The target, an IrrE N-terminal-like domain-containing protein, has this sequence: MWLDKYRERYPELTIIEDKNMQEVHKGLYYNSRIFVNPQQNDVEMRCTLAEEIGHHHLTVGNIIKQETVNDRKQEKLARNWGYESLTPLRKIIDAYYEGFTDYYEVADFLEVTEEFLKHSIEYYKGKYGNTVECNGYVIIFRSSIQIIAC

The starting design is a 77-residue minibinder: DKKELEESIDEVLDYLYKNRGILSSKQKLKIVLHLVVRLKKAGKKEEAKEFLEEFKKSVKNDEDRKLYESGKKIIES

Structure prediction before any mutation:
């Protein structure tokens, strides 16, 4: 159902729910195949899938270039792809425009886990510093997020 | 079925070994864990142990160790 939208968007990928995956194994990418552990709920699987698609893009590029990227950076880049994909700044702004300000509410609106949203916010804070302009708004990264119309 | 399982094993092995110099330690361990599950299902527990031990040196942190230890539990179960 929701996976069918992803299969349509990424026709080069084969996306499989694998009931045989161990609990510690949330997702796997290899050779244009993604396996997602169905022991996760749909929101968790969405977050896992976004990261594995990130691994797809990174790995294909590295293989084509015959390029070695250190392990920590590879994992970080794959996660960052997921953050940009599921929680881009414009969607975070949309959530606040709808009146959602609590991380739980925003994460629910964006259909991601609260943990995923928190990590994406830390990613953006690291990327842009304490403030960033987006779509006529200023996002301020403090103990919580503040959004101010310009 | 058994034929699909063997083909899956062959595909995983081919990809892993062709790209092991480019893949991260975590990705290699995830692929190895995937391989171990399939080898055990195919009744090839000793091969699973051999492959898992080959990639033990790829363990660099606690997340990697959890993947490796999960593979051991599967083989021993």
């Amino acid at each position: 159902m929701w996976l069918d939208k992803y299969r349509e968007r990424y026709p080069e990928l084969t996306i499989i729910e694998d009931k045989n995956m161990q609990e510690v194994h949330k997702g796997l990418y290899y050779n244009s195949r993604i396996f997602v552990n169905p022991q996760q709920n749909d929101v968790e699987m969405r977050c896992t899938l976004a990261e594995e698609i990130g691994h797809h893009h990174l790995t294909v590029g590295n293989i084509i270039k015959q390029e070695t990227v250190n392990d920590r950076k590879q994992e970080k880049l794959a996660r960052n792809w997921g953050y940009e994909s599921l929680t881009p700044l414009r969607k975070i702004i949309d959530a606040y425009y709808e009146g959602f300000t609590d991380y739980y509410e925003v994460a629910d609106f964006l259909e991601v886990t609260e943990e995923f949203l928190k990590h994406s916010i830390e990613y953006y804070k690291g990327k842009y510093g304490n403030t960033v302009e987006c779509n006529g708004y200023v996002i301020i990264f403090r103990s919580s997020i503040q959004i101010i119309a310009c | 079925d058994k034929k699909e399982l063997e083909e899956s094993i062959d595909e995983v092995l081919d990809y892993l070994y062709k790209n092991r110099g480019i893949l991260s330690s975590k990705q290699k361990l995830k692929i190895v864990l995937h391989l171990v599950v399939r080898l055990k299902k195919a009744g090839k527990k000793e091969e699973a142990k051999e492959f898992l031990e080959e990639f033990k040196k790829s363990v660099k942190n606690d997340e990697d160790r959890k993947l490796y230890e999960s593979g051991k539990k599967i083989i021993e179960s």

The target's site combines a strand surface (L28, Y30, F35), a loop (Q22, V24, H25) and polar helical residues (E52, H55, D71, Q74, E75). The binder approaches it mainly with helices 1 and 2, with some help from helix 4. All structures and changes in binding described here are computed, and none is measured. Each variant is compared with the parent sequence, the best design so far. Residues below are the binder's unless assigned to the target.

## Variant 1

Y15->F/I31->A removes a hydroxyl from helix 1 and shortens a side chain on helix 2. Both original residues lean on target Y30, and Y15 also meets target N31. The pair is predicted to be severely damaging, and no reliable complex emerges. Support around target Y30 may be lost, but neither mutation can be singled out.

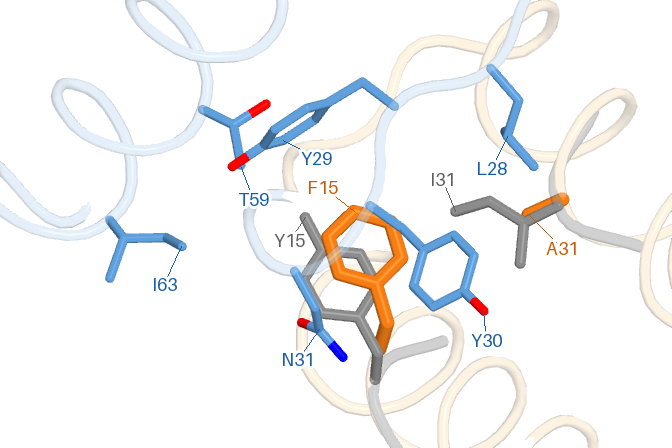
Y15->F/I31->A near target Y30 and N31, with old side chains gray, new ones orange and target residues blue. In every panel, a dashed line is a polar contact in that particular model; the text counts only contacts that most of the models share.

## Variant 2

In E11->D/H34->F, the glutamate had a salt bridge to target R33, and the histidine lay against target L28 and F35. The modelled interface improves, making this the parent sequence. D11 holds no consistent contact, while F34 keeps both neighbors. A nonpolar ring plausibly suits that hydrophobic patch better, though the mutations are not tested separately.

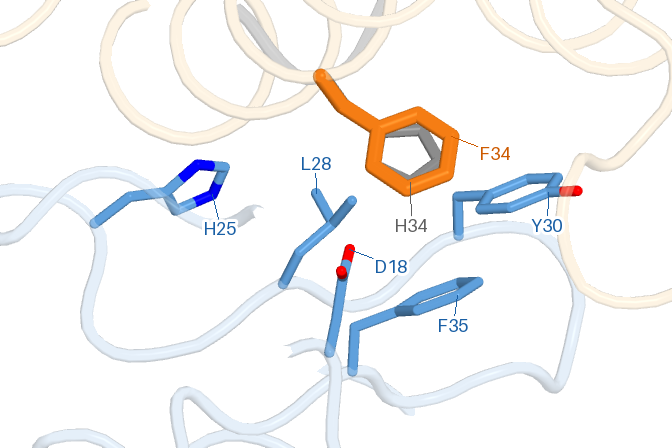
H34->F beside target L28 and F35.

## Variant 3

L33->S replaces a helix 2 leucine resting on target Q22 and H25. This is predicted to impair binding and is not kept. Serine only grazes target H25, probably too small to cover the loop as leucine does.

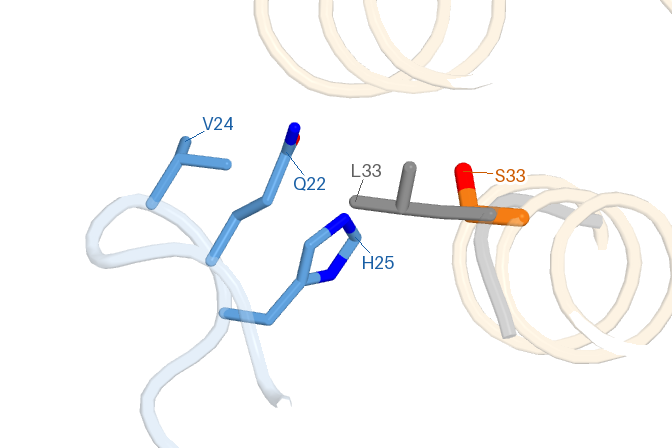
L33->S facing target Q22, V24 and H25.

## Variant 4

V37->A/K66->R changes a valine that brushes target N20 and Q22, and a helix 4 lysine lying along target V24. Both together are predicted to be tolerated, without gain, so the parent sequence stays. A37 loses touch and R66 only skims target V24, suggesting that the original contacts contribute little.

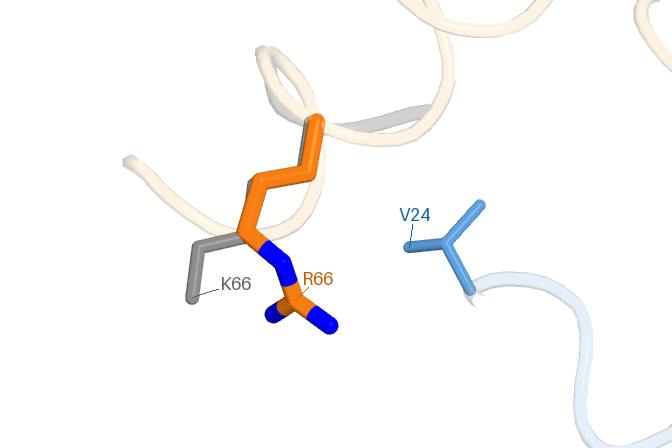
K66->R next to target V24.

## Variant 5

S25->K/L33->N alters a serine hydrogen-bonded to target D71, along with the leucine on target Q22 and H25. The modelled interface deteriorates sharply, and the variant is dropped. K25 retains only the backbone hydrogen bond, and N33 reaches only target H25. The Q27 hydrogen bond to target E75 and the K60 salt bridge to target D71 also vanish. Either mutation could be responsible.

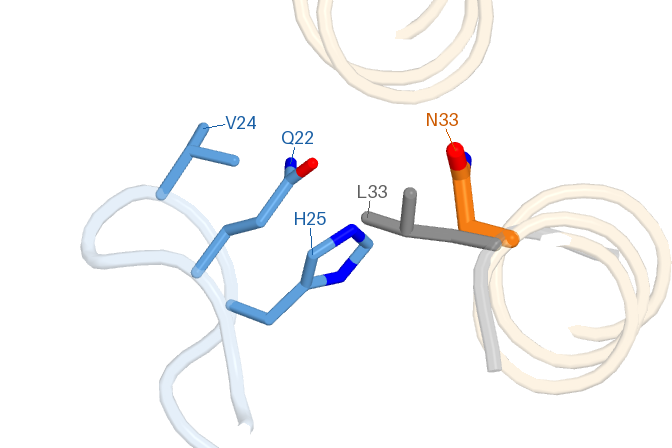
L33->N against target Q22, V24 and H25.

## Variant 6

Y15->R exchanges the ring lying on target Y30 and N31 for a flexible, charged chain. It is predicted to be very harmful and is discarded. With no trustworthy binding pose, there are no new contacts to inspect, but this lone mutation suggests that the tyrosine supplies something arginine cannot, perhaps its shape.

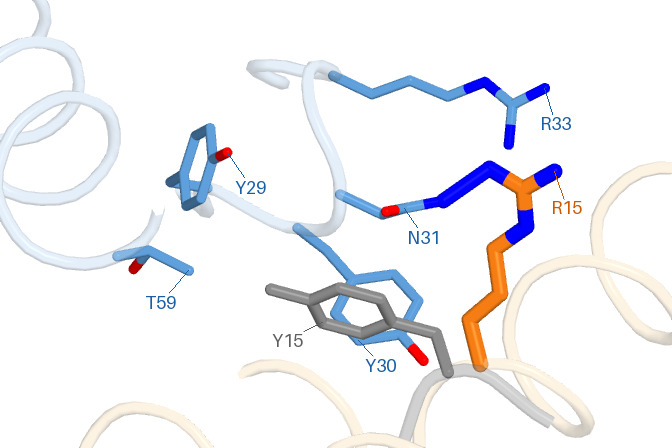
Y15->R near target Y30, N31 and R33.

## Variant 7

S24->D/L33->I/V37->I/K66->Y spans much of the interface. S24 touches target D71 and hydrogen-bonds to target Q74 and E75, while the other three line the target's loop from N20 to H25. The set is predicted to impair binding severely, gives no dependable complex and is rejected. Aspartate between two target carboxylates could be repelled, but the other mutations may share the blame.

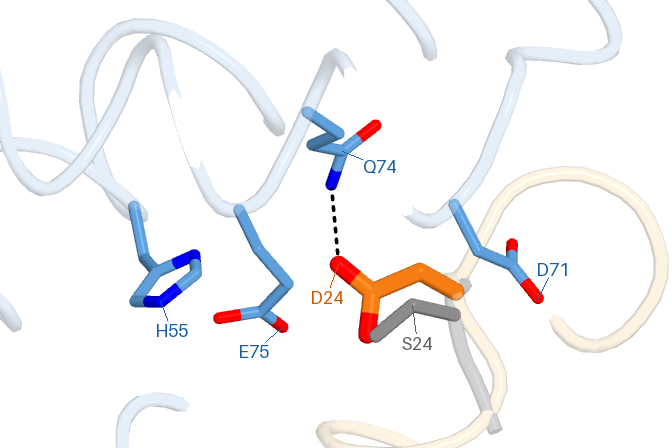
S24->D among target D71, Q74 and E75.

## Variant 8

K26->L removes a helix 2 lysine that pairs with target E51 and lies against target E75. The swap is predicted to be harmless but no better, and is not adopted. Leucine keeps the contact with target E75, so the salt bridge appears dispensable.

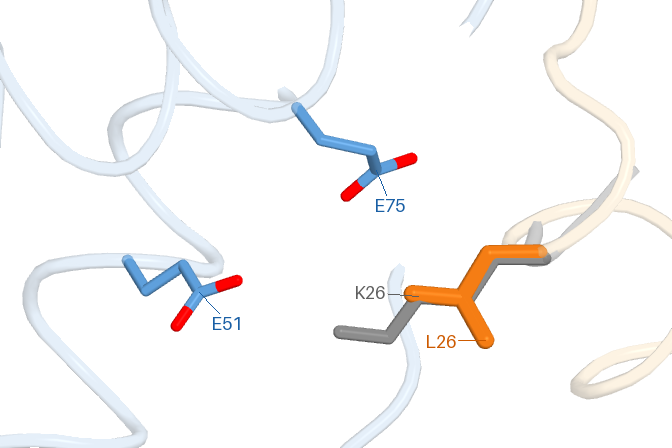
K26->L beside target E51 and E75.

## Variant 9

L33->K puts a positive charge where leucine covers target Q22 and H25. The mutation is predicted to be highly damaging, and the parent sequence stands. No convincing pose is found. Taken with the serine result, this suggests that the position needs nonpolar bulk, which length alone does not replace.

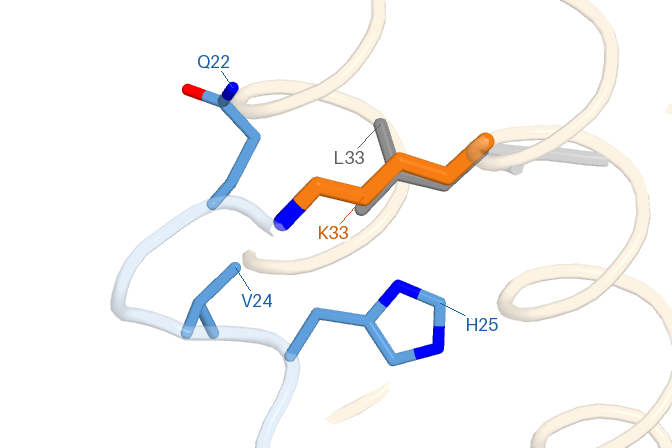
L33->K laid onto the parent sequence's pose, with target Q22, V24 and H25.

## Variant 10

E7->I/I74->P changes a helix 1 glutamate salt-bridged to target R33 and a helix 4 isoleucine touching target Q22. Predicted binding is essentially unchanged, and neither is retained. I7 finds target F35, while P74 loses contact. Proline usually disrupts helices, but may cost little this near the chain's end.

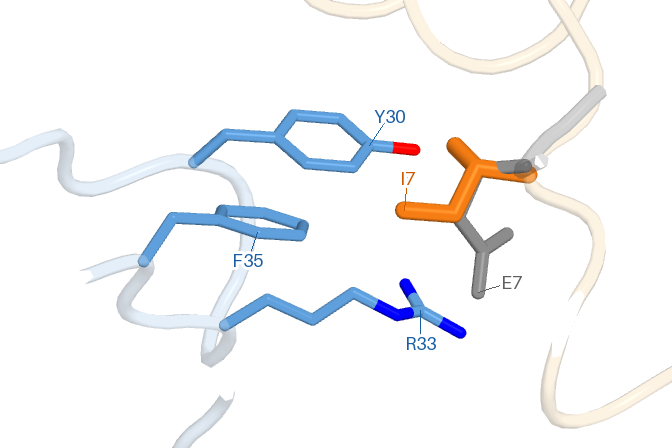
E7->I near target R33 and F35.

## Variant 11

I22->Y enlarges a residue at the end of helix 1 that contacts target N62 and I63 and makes a backbone hydrogen bond to target Q74. This is predicted to be advantageous and becomes the parent sequence. Tyrosine preserves those interactions and extends to target Q66, E67 and T68. The wider footprint probably explains the gain.

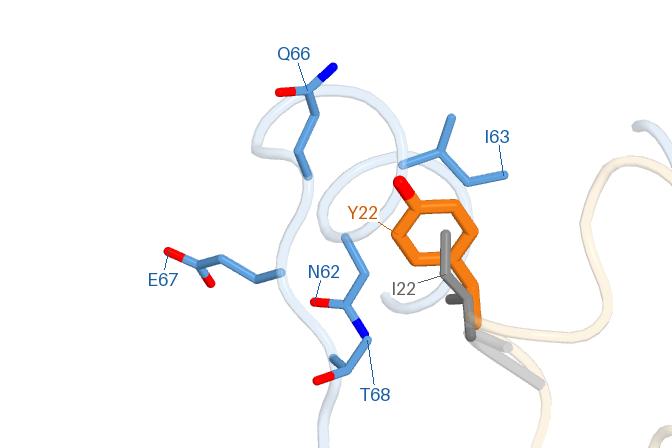
I22->Y along target N62, I63, Q66, E67 and T68.

## Variant 12

G21->A/Y22->F/I31->V/L33->I makes four conservative changes. G21 is just within reach of target T68, Y22 has the footprint just described, I31 sits on target L28 and Y30, and L33 meets target H25. The modelled interface deteriorates greatly, so none is carried forward. F22 loses target N62 and V31 makes only glancing contacts, while A21 and I33 keep their neighbors. Small losses of fit may add up, but no single cause is isolated.

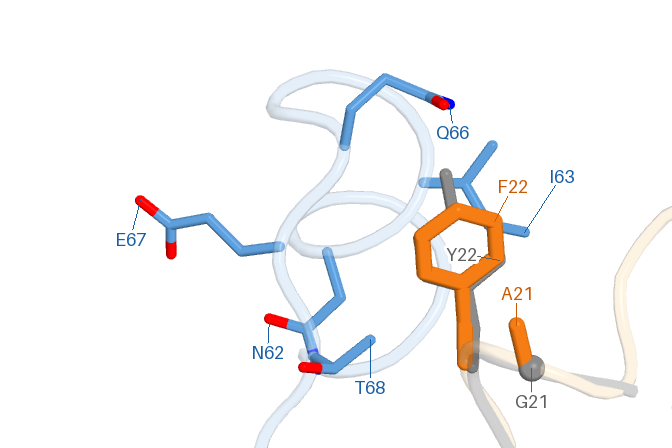
Y22->F/G21->A near target N62, I63 and T68.

## Variant 13

Of the residues changed in S8->L/D10->A/K26->L/I75->T, only K26 consistently touches the target, at its E75. The combination is predicted to be helpful and is the new parent sequence. L26 keeps that contact, L8 edges up to target Y30, and A10 and T75 remain off the interface. K26->L alone was neutral earlier, so the benefit may involve the others, but the contacts do not clearly explain it.

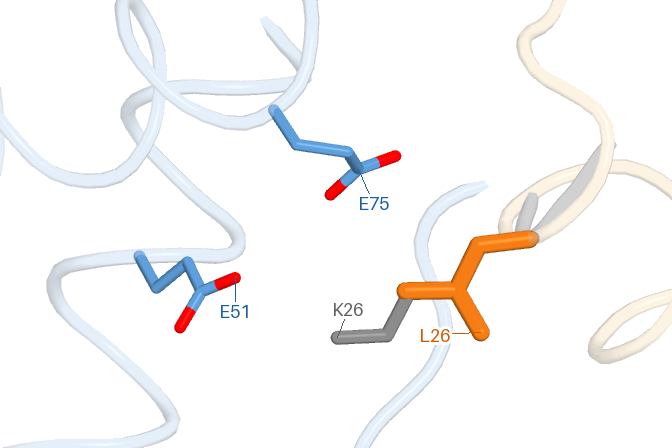
K26->L with target E51 and E75.

## Variant 14

Y15->S/V37->N shrinks the tyrosine on target Y30 and N31 and makes polar a valine now touching target Q22. Predicted binding is greatly impaired, and the variant is set aside. N37 hydrogen-bonds to the backbone of target N20, but S15 loses target N31, and Y22 and S24 both lose their backbone bonds to target Q74. Removing the ring is the likelier cause, given variant 6, though this is not isolated.

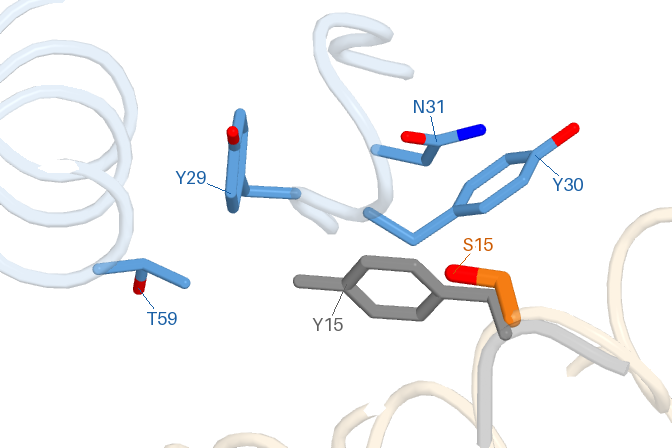
Y15->S beside target Y30 and N31.

## Variant 15

L13->K/K41->L changes a helix 1 leucine with no regular target contact and a helix 2 lysine that just reaches target N20. The pair is predicted to improve binding and becomes the parent sequence. K13 stays clear of the target, while L41 and V37 both settle against target N20. Closer packing there is a plausible reason, though K13 could help indirectly.

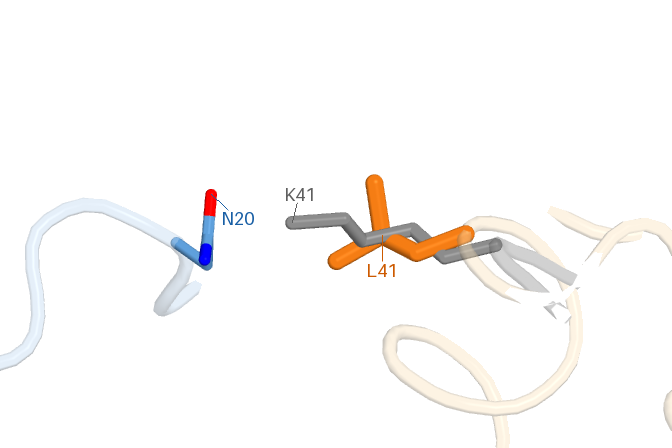
K41->L next to target N20.

## Variant 16

I74->T adds a hydroxyl where isoleucine rests on target Q22. It is predicted to be tolerated, with no advantage, and is not kept. Threonine hydrogen-bonds to the same glutamine, apparently trading one modest interaction for another.

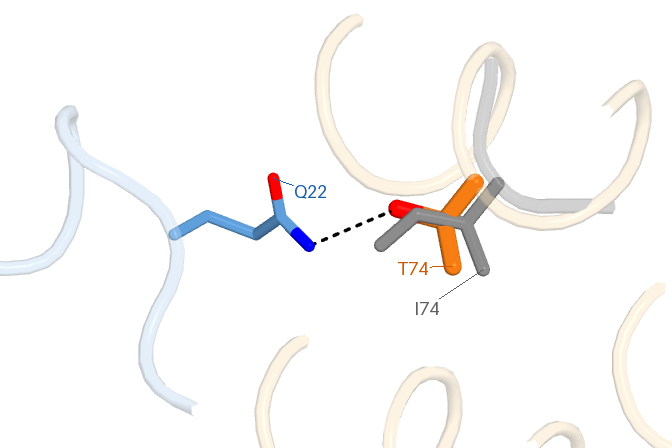
I74->T facing target Q22.

## The resulting design

The best design is variant 15: DKKELEELIADVKDYLYKNRGYLSSLQKLKIVLFLVVRLKLAGKKEEAKEFLEEFKKSVKNDEDRKLYESGKKITES

It carries S8->L/D10->A/E11->D/L13->K/I22->Y/K26->L/H34->F/K41->L/I75->T. Its interface is confidently modelled, and it is predicted to bind far better than the starting design. In this model Y22 lies against target I64 and K65, so the ring's exact placement is uncertain.

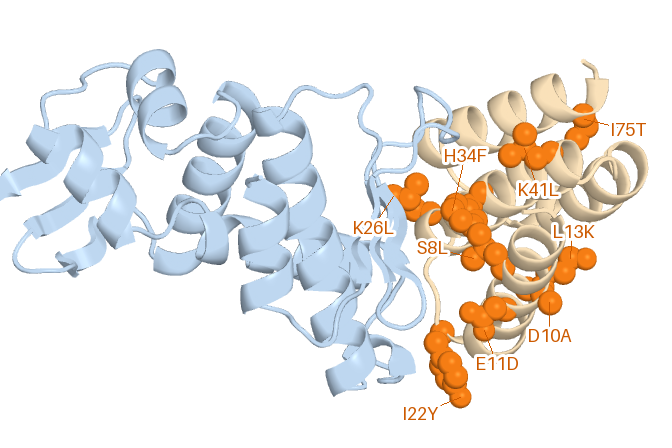
The final complex, with the target pale blue, the binder pale orange and side chains that differ from the start as orange spheres.

## What this target wants

The predictions favor tyrosine at 15 against target Y30 and N31, tyrosine at 22 for a broad footprint, and leucine at 33 over target Q22 and H25. Single mutations support each of these. F34 on target L28 and F35, and L41 on target N20, are favored too, but only as parts of paired changes.

The best model also retains a polar network, with S24, S25, Q27 and K60 engaging target H55, D71, Q74 and E75, and with K30 and R38 pairing with target E52 and D18. Positions 7, 26, 66 and 74 appear more permissive.

The predictions argue against small polar or charged residues at 33 and against replacing Y15. Combinations that shorten I31, place an acid at 24 or put lysine at 25 also fare badly, though their individual costs remain unknown.